# Editing a nanobody against a histidine kinase dimerisation domain

A helical surface that mixes nonpolar side chains with charges of both signs poses a chemical problem: a binder must cover the nonpolar area without burying charges that lack a partner. The site here belongs to a signal transduction histidine kinase dimerisation/phosphoacceptor domain-containing protein from a Gemmatimonadaceae bacterium.

Target sequence: MVDSRNDESAGDCEERIAKFQQLAARLQHDINSPLTALLAEAQMLALDERLPEVHSADVEQIVELARRVAAVVRELDSLRGEVAPA

Starting nanobody: QVQLVESGGGLVQAGGSLRLSCTASGRTSNIIAAAWFRQAPGKERDRVSAIIFVGGSTWYHDSVKGRFTISRDNAKNTVYLQMNSLKPEDTAVYYCAALAPENGNIENLTWYWGQGTQVTVSS

Folding the sequences together gives this model.
Amino acid sequence: MVDSRNDESAGDCEERIAKFQQLAARLQHDINSPLTALLAEAQMLALDERLPEVHSADVEQIVELARRVAAVVRELDSLRGEVAPA
Amino acid sequence: QVQLVESGGGLVQAGGSLRLSCTASGRTSNIIAAAWFRQAPGKERDRVSAIIFVGGSTWYHDSVKGRFTISRDNAKNTVYLQMNSLKPEDTAVYYCAALAPENGNIENLTWYWGQGTQVTVSS
């Protein structure tokens, strides 16, 4: 006989997983929005030929750090259950 | 990839107006910012105006502030530069540029450029 606790526990577990996946998707969106604006502003500044050369390396580093943060945030895809069926 | 086509350039008298258009095709849903640049013969390419799509912030070079307005129409995938009170010093080739991720991920942003459109302002 299948224990009714096992059926309820499996359903509760699936519900908690879905909520974590929803949280992960929301956090990705909430972080990526300002991060996209940061990358856009930094990339625009890097193209400004009036940027003093002494600051060019700093702007490049800001872009690189922001790109690294974006890659880390993208790792949340695995928590969202983005698994190809095949 | 994103392809950009500028239009609206031409010859205009000083004090006149022109509206430049930059229409994007390809993977346009990923464009996050656009800018207009200009380059006169023998001069460096200057950023004229820019717009960041998230939040809608705009930027203008001091020499065009109050005369030029950048705007966009998302439905048409088009960015505009309204140029009023044109001066002979505004004579240049105007380039549209768009910032977009190459693979859809914001960590891989790349600039895409149009071919340019000539604006000539006669005195």

All structures and binding effects described here are computed, and none is measured. Numbering runs sequentially along each chain, not by an antibody scheme. At each step a script edits the incumbent, the best design so far, and the edits carry forward only if predicted binding improves. Edited residues are always the binder's.

## Step 1: L99R and I106L

In CDR3, the third binding loop, Leu99 touches target Ala40, while Ile106 lies against target Asn32, Leu35, Thr36, Leu39 and Ala70. Predicted binding shows a loss relative to the incumbent. The variant cannot be placed reliably, though a charge beside a nonpolar surface is a plausible cost.

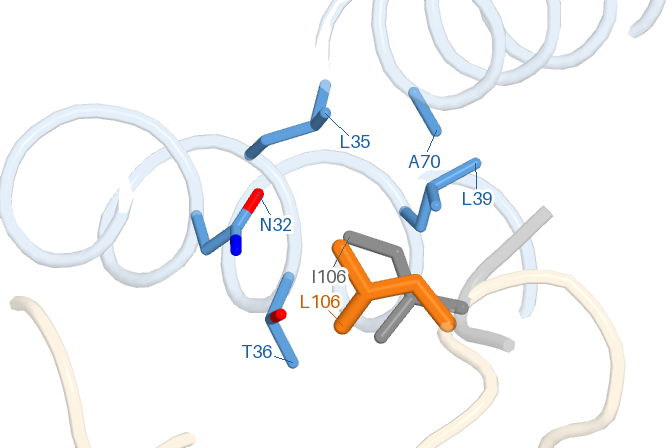
I106L near target Asn32, Leu35, Thr36, Leu39 and Ala70, with the old side chain gray, the new one orange and target residues blue. Throughout, dashed lines are the polar contacts of just the one model drawn; only those that persist from model to model count as bonds in the text.

## Step 2: I32Y, I106L and L109Y

Ile32 of CDR1 meets target Thr36 and Ala40; Ile106 and Leu109 share target Leu39. The edited sequence is predicted to bind more loosely. Its contacts are uncertain, but two tyrosines may crowd the helix.

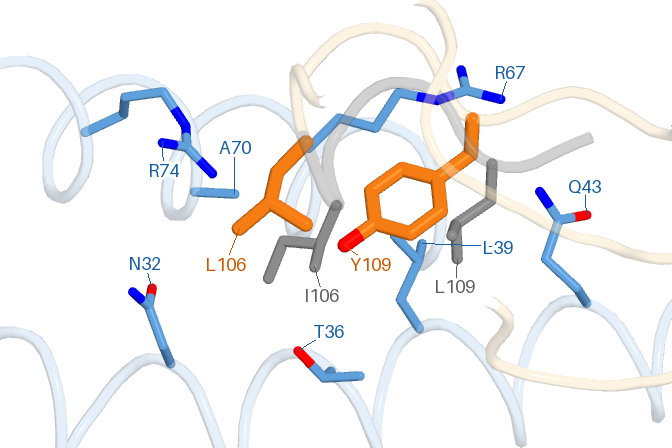
I106L and L109Y near target Thr36, Leu39, Gln43 and Arg67.

## Step 3: A33S, I52K and L109F

Ala33 grazes target Ala40 and Met44, Ile52 of CDR2 covers target Ala40 and Glu41, and Leu109 touches target Leu39. After these edits, the binder is expected to hold on more loosely than the incumbent. No dependable structure shows whether the lysine reaches target Glu41, or which edit is costly.

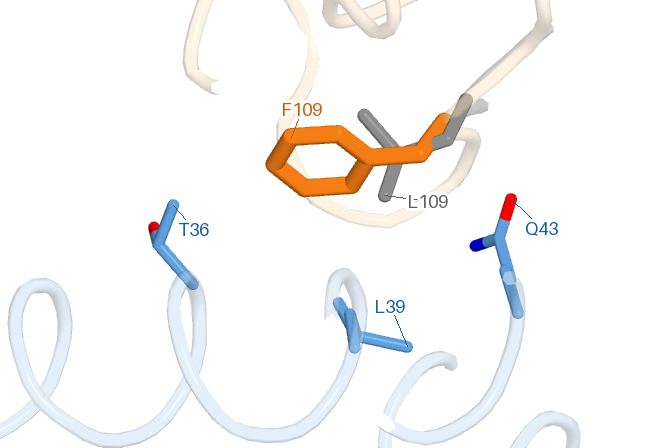
L109F near target Thr36, Leu39 and Gln43.

## Step 4: A33V, I106S and W111F

Ala33 lies near target Met44, Ile106 occupies the patch around target Leu35, and Trp111 rests against target Met44 and Leu47. The computed result is a loss in binding. The geometry is unresolved, but shrinking both CDR3 side chains probably sacrifices nonpolar contact.

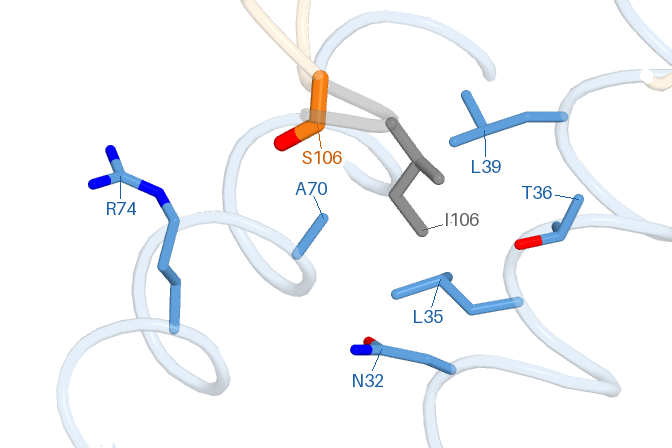
I106S, laid onto the earlier design's pose, near target Leu35, Leu39 and Ala70.

## Step 5: A35Q

Ala35 of CDR1 makes no consistent contact with the target. The sequence containing A35Q is predicted to bind more tightly and becomes the incumbent.

Gln35 reaches target Met44, suggesting that the longer side chain fills a gap. Elsewhere, the backbone of binder Leu109 gains hydrogen bonds to target Gln43 and Arg67, while binder Phe37 leaves target Leu47 and binder Arg45 loses its backbone bond to target Glu49.

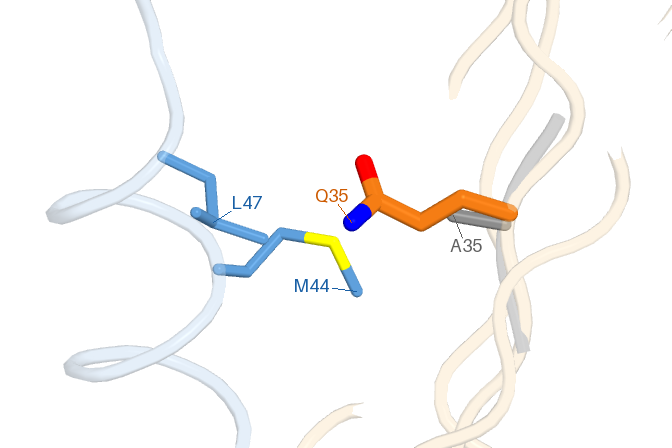
A35Q near target Met44 and Leu47.

## Step 6: N103G

Asn103 of CDR3 has no regular partner on the target. After N103G, the modelled binder holds on about as tightly as the incumbent, which stays. Glycine also finds no partner, which probably explains the indifference.

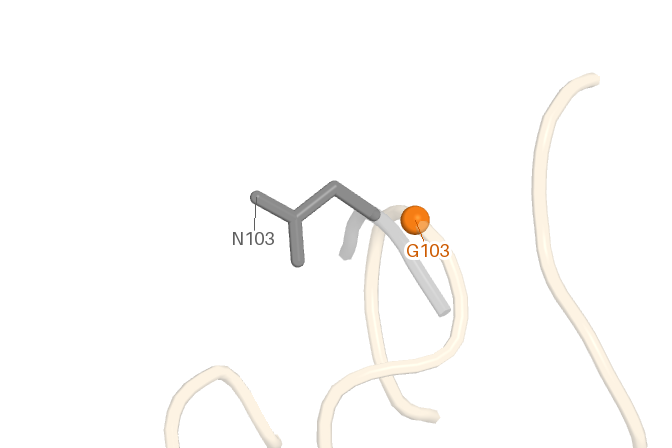
N103G, with no target residue close enough to draw.

## Step 7: N103G, I106L and L109T

Asn103 is unengaged, Ile106 touches target Asn32, Leu35 and Ala70, and Leu109 meets target Leu39 while its backbone bonds to target Gln43 and Arg67. Predicted binding shows a gain, and all three edits carry forward.

Leu106 now touches target Asn32 and Leu39, and Thr109 keeps the backbone bond to target Arg67. Binder Val54, Glu107 and Trp111 gain contact with target Thr36, Ala71 and Gln43, respectively. Since I106L also appears in two losses, its value may depend on its neighbours: a smaller residue at 109 could leave it room.

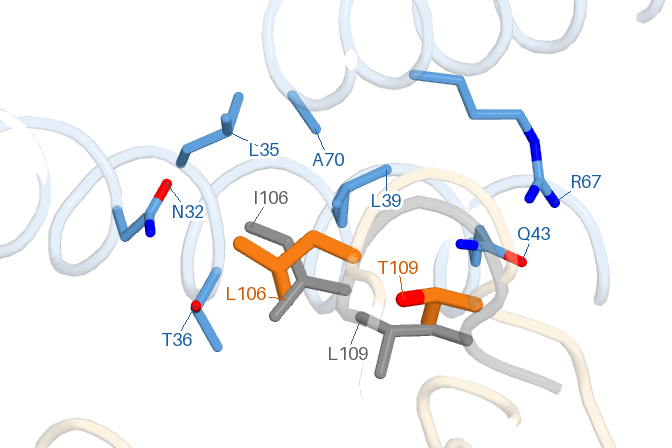
I106L and L109T near target Asn32, Leu39, Gln43 and Arg67.

## Step 8: N105G, L106F and E107H

Asn105 hydrogen-bonds to target Arg74, Glu107 forms a salt bridge with that arginine, and Leu106 touches target Asn32 and Leu39. This sequence is predicted to bind far more loosely. No trustworthy pose emerges, but removing both partners of the arginine is a likely cost.

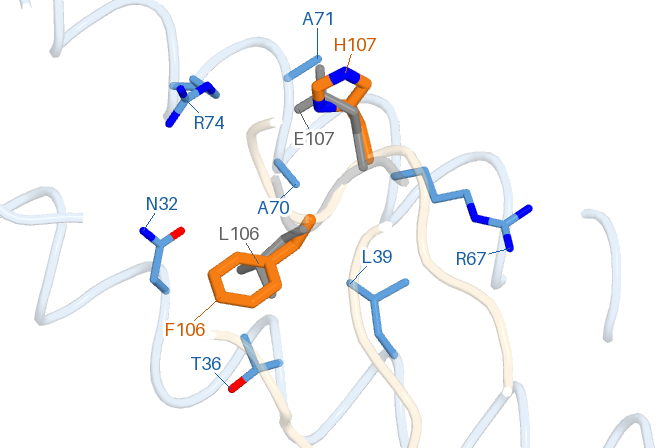
L106F and E107H near target Leu39, Arg67 and Arg74.

## Step 9: L99N and N108Y

Leu99 sits against target Ala40 and Gln43, whereas Asn108 only brushes target Arg67. After these edits, the predicted hold is far looser than the incumbent's. The new contacts are unknown; polar asparagine may replace leucine poorly, although the tyrosine could also interfere.

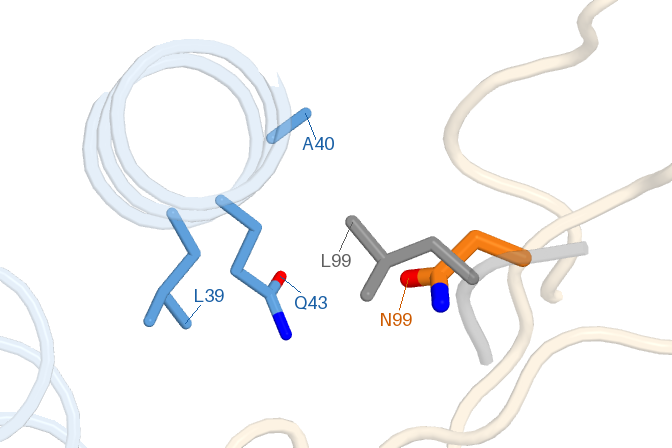
L99N near target Leu39, Ala40 and Gln43.

## Step 10: L99Q, N105Y and T109H

Leu99 covers target Ala40 and Gln43, while Asn105 and Thr109 hydrogen-bond to target Arg74 and Arg67, respectively. Computed binding shows a large loss. The variant has no reliable placement, but another loss involving a polar residue at 99 suggests that leucine's packing matters.

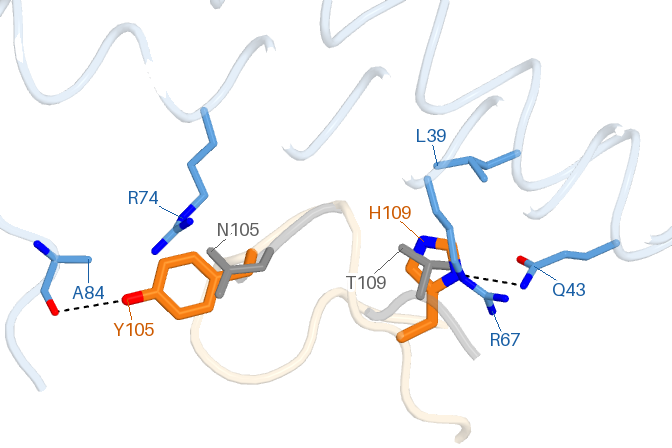
T109H and N105Y near target Gln43, Arg67 and Arg74.

## Step 11: A34V, S57R and P101M

Ala34 of CDR1 skims target Met44; Ser57 of CDR2 and Pro101 of CDR3 make no lasting contact. The edited sequence is predicted to bind more tightly and becomes the incumbent.

Arg57 lies against target Glu41 and forms a salt bridge with it, while Val34 and Met101 have no steady partners. In the binder framework, Phe37 regains target Leu47, and Asp46 and Arg47 engage target Glu49, though binder Trp111 loses a hydrogen bond to the backbone of target Gln43. The charge pair is an attractive explanation, but its effect is not isolated.

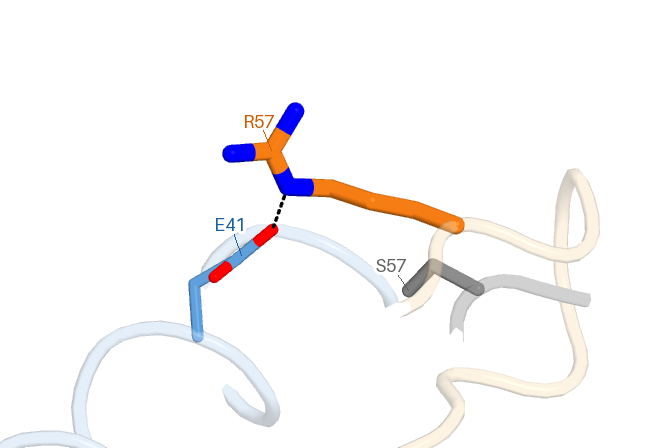
S57R near target Glu41.

## Step 12: Q35A, R57S and N105Y

Gln35 touches target Met44, Arg57 pairs with target Glu41, and Asn105 hydrogen-bonds to target Arg74. After these edits, the binder is expected to hold on more loosely than the incumbent. Ala35 and Tyr105 still touch the same partners, but the salt bridge at 57 and the hydrogen bond at 105 disappear, as do framework contacts with target Glu49. Any of these may contribute.

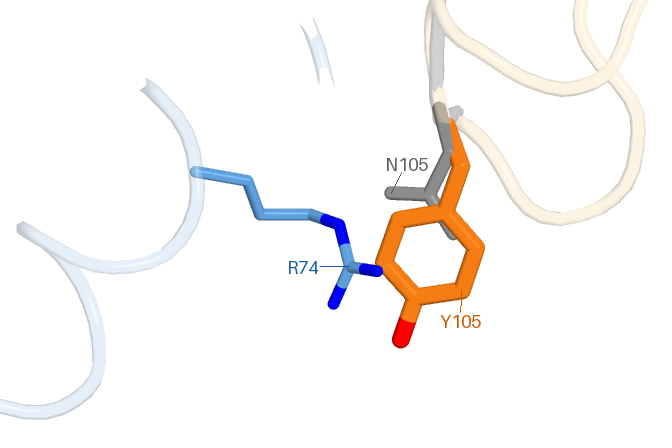
N105Y near target Arg74.

## Step 13: T110V

Thr110 of CDR3 has no persistent target contact. The predicted result is parity with the incumbent, so the edit is dropped. Valine is equally unengaged, suggesting that the threonine hydroxyl matters little to the interface.

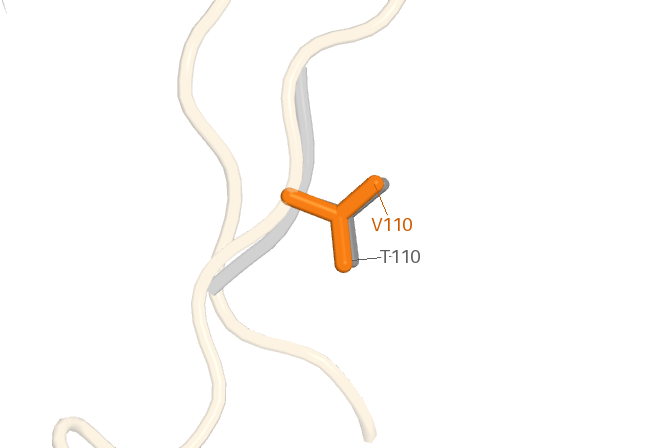
T110V, with no target residue within drawing range.

## Step 14: N30Q, I32D and L106Y

Asn30 has no steady partner, Ile32 touches target Thr36, and Leu106 nestles among target Asn32, Leu35, Thr36 and Leu39. This sequence is predicted to bind far more loosely. Its pose is uncertain; a carboxylate at 32 may be costly to bury, and tyrosine may be too large at 106.

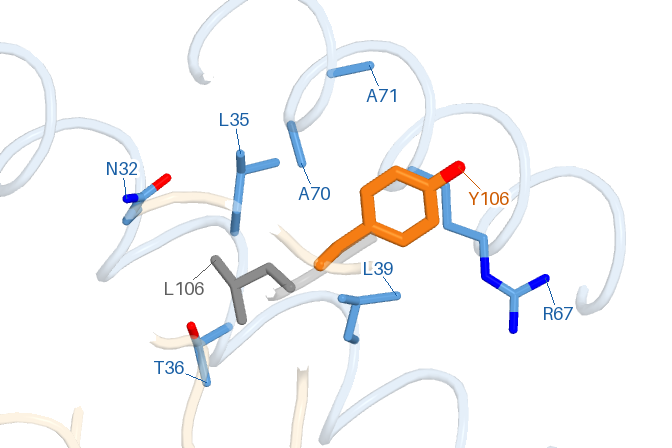
L106Y near target Asn32, Leu35, Thr36 and Leu39.

## Step 15: Q35L, L99V and W111Y

Gln35 meets target Met44, Leu99 meets target Ala40 and Gln43, and Trp111 spans target Gln43, Met44 and Leu47. After these edits, the modelled hold is far looser than the incumbent's.

Leu35 adds contact with target Leu47 and Tyr111 hydrogen-bonds to target Gln43. However, Val99 no longer reaches target Ala40, Tyr111 misses target Met44, and binder Asn105 loses its packing against target Arg74. The smaller side chains at 99 and 111 may cover the helix less well, a deficit that new contacts apparently cannot offset.

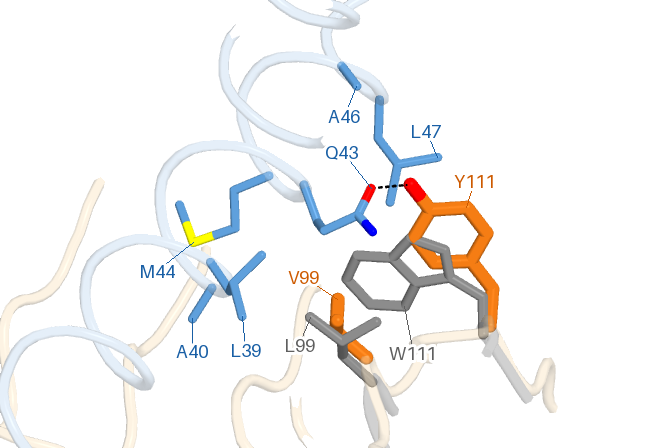
W111Y and L99V near target Ala40, Gln43, Met44 and Leu47.

## Step 16: I32E, G103E and L106F

Ile32 touches target Thr36, Gly103 is unengaged, and Leu106 fills the patch around target Leu35 and Leu39. Predicted binding shows a large loss. No reliable contacts explain it, but it repeats the combination in step 14 of an acid at 32 and a ring at 106.

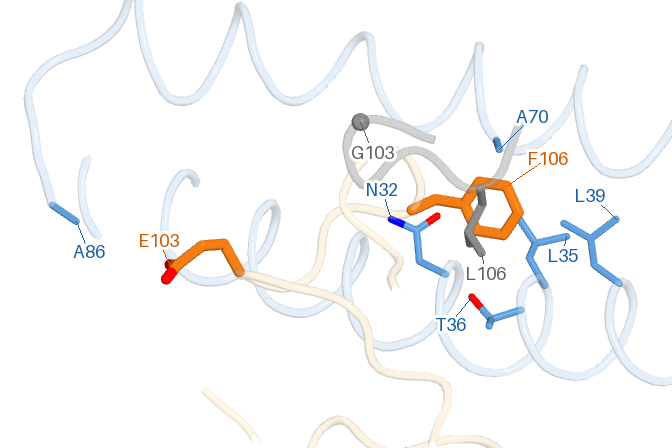
L106F and G103E near target Asn32, Leu35, Thr36 and Leu39.

## Step 17: G55N and N105Q

Gly55 of CDR2 has no regular partner, while Asn105 lies against target Arg74 and hydrogen-bonds to it. The sequence containing both edits is predicted to bind more tightly and becomes the incumbent.

Asn55 grazes target Ala37, and Gln105 stays against the arginine without the hydrogen bond, which therefore seems dispensable. Binder Val54 gains target Ala37 and binder Leu106 gains target Ala70, so the benefit may come from better seating of neighbouring residues.

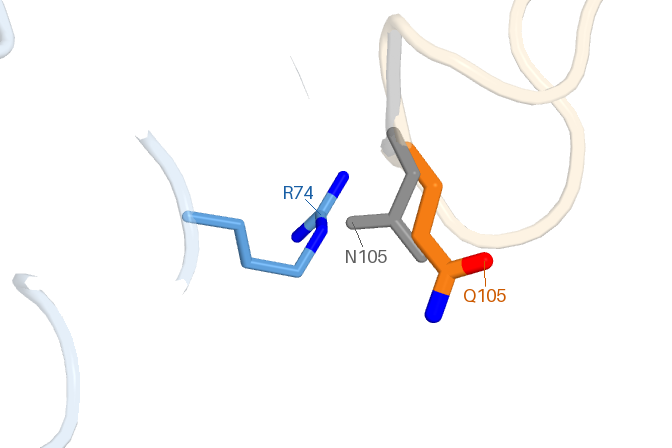
N105Q near target Arg74.

## Step 18: G104S, E107Q and T109N

Gly104 has no steady contact, Glu107 lies along target Arg67, Ala70 and Ala71 and pairs with target Arg74, and Thr109 hydrogen-bonds to target Gln43 and Arg67. After these edits, the binder is predicted to hold on more loosely than the incumbent.

Asn109 keeps those bonds and adds contact with target Leu39, while Ser104 brushes target Arg74. Neutral Gln107 loses both the salt bridge and a backbone bond to target Arg67, a likely cost, although framework contacts with target Glu49 also vanish.

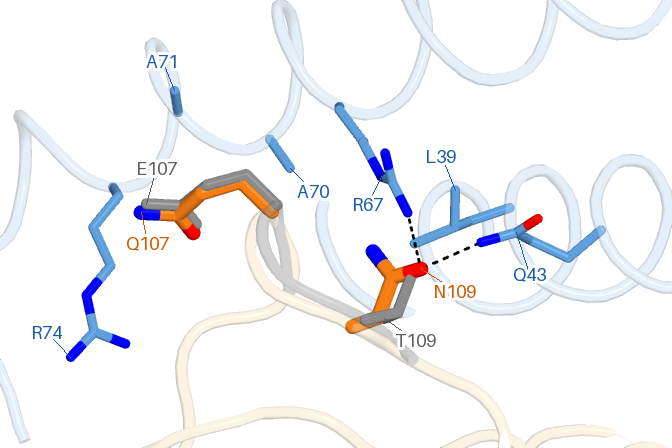
E107Q and T109N near target Gln43, Arg67 and Arg74.

## Step 19: R57E and L106F

Arg57 pairs with target Glu41, and Leu106 contacts target Asn32, Leu35, Thr36, Leu39 and Ala70. Computed binding shows a loss relative to the incumbent.

Phe106 retains all those neighbours, whereas Glu57 disengages, plausibly repelled by target Glu41. New salt bridges from binder Arg45 and Asp46 to target Glu49 and Arg50, respectively, do not compensate. A ring can evidently be modelled at 106, so charge reversal is the likelier cause, though the edits are not separated.

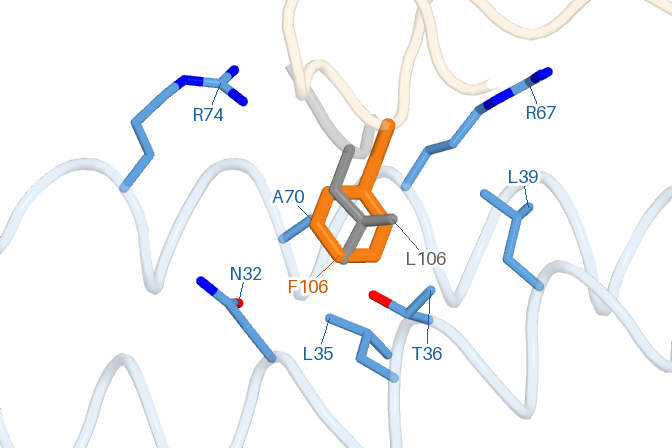
L106F near target Asn32, Leu35, Leu39, Arg67 and Ala70.

## The resulting design

The best design is that of step 17, predicted to bind far better than the start and modelled with a confident interface. It carries A34V, A35Q, G55N, S57R, P101M, N103G, N105Q, I106L and L109T.

Final sequence: QVQLVESGGGLVQAGGSLRLSCTASGRTSNIIAVQWFRQAPGKERDRVSAIIFVNGRTWYHDSVKGRFTISRDNAKNTVYLQMNSLKPEDTAVYYCAALAMEGGQLENTTWYWGQGTQVTVSS

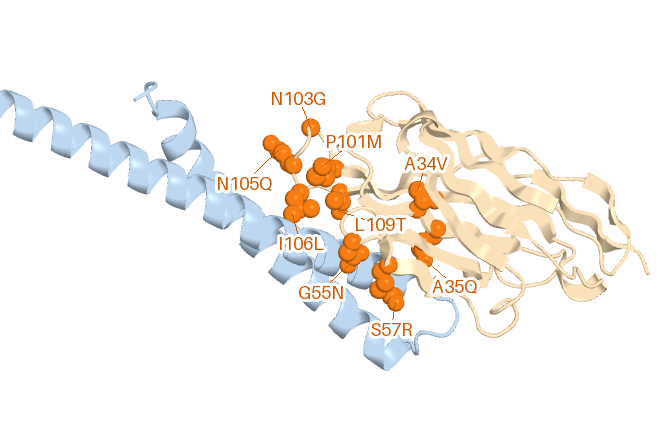
The whole final complex, with the target pale blue, the binder pale orange and side chains that differ from the start as orange spheres.

## What this target wants from a binder

The predictions favor nonpolar cover along the target helix from Asn32 to Leu47. Binder Leu106 occupies the patch around target Leu35, Leu39 and Ala70, binder Leu99 covers target Ala40, and binder Trp111 spans target Gln43, Met44 and Leu47. Binder Ile32, Phe37, Ile52 and Val54 extend this surface. Gln35 of the binder, against target Met44, is the only improvement traced to a single edit.

Around this core, the predictions favor complementary charges: binder Arg57 with target Glu41, binder Glu107 with target Arg74, and binder Arg47 with target Asp48. A small polar threonine at 109 suits target Gln43 and Arg67, and glutamine at 105 sits well against target Arg74.

The predictions disfavor variants with polar or shorter residues at binder position 99, acids or tyrosine at 32, serine or aromatic rings at 106, smaller rings at 111, or a lost charge pair at 57 or 107. These warnings are inferences from combined edits. Positions 103 and 110 lack steady target contacts, and the single edits tried there leave predicted binding about the same.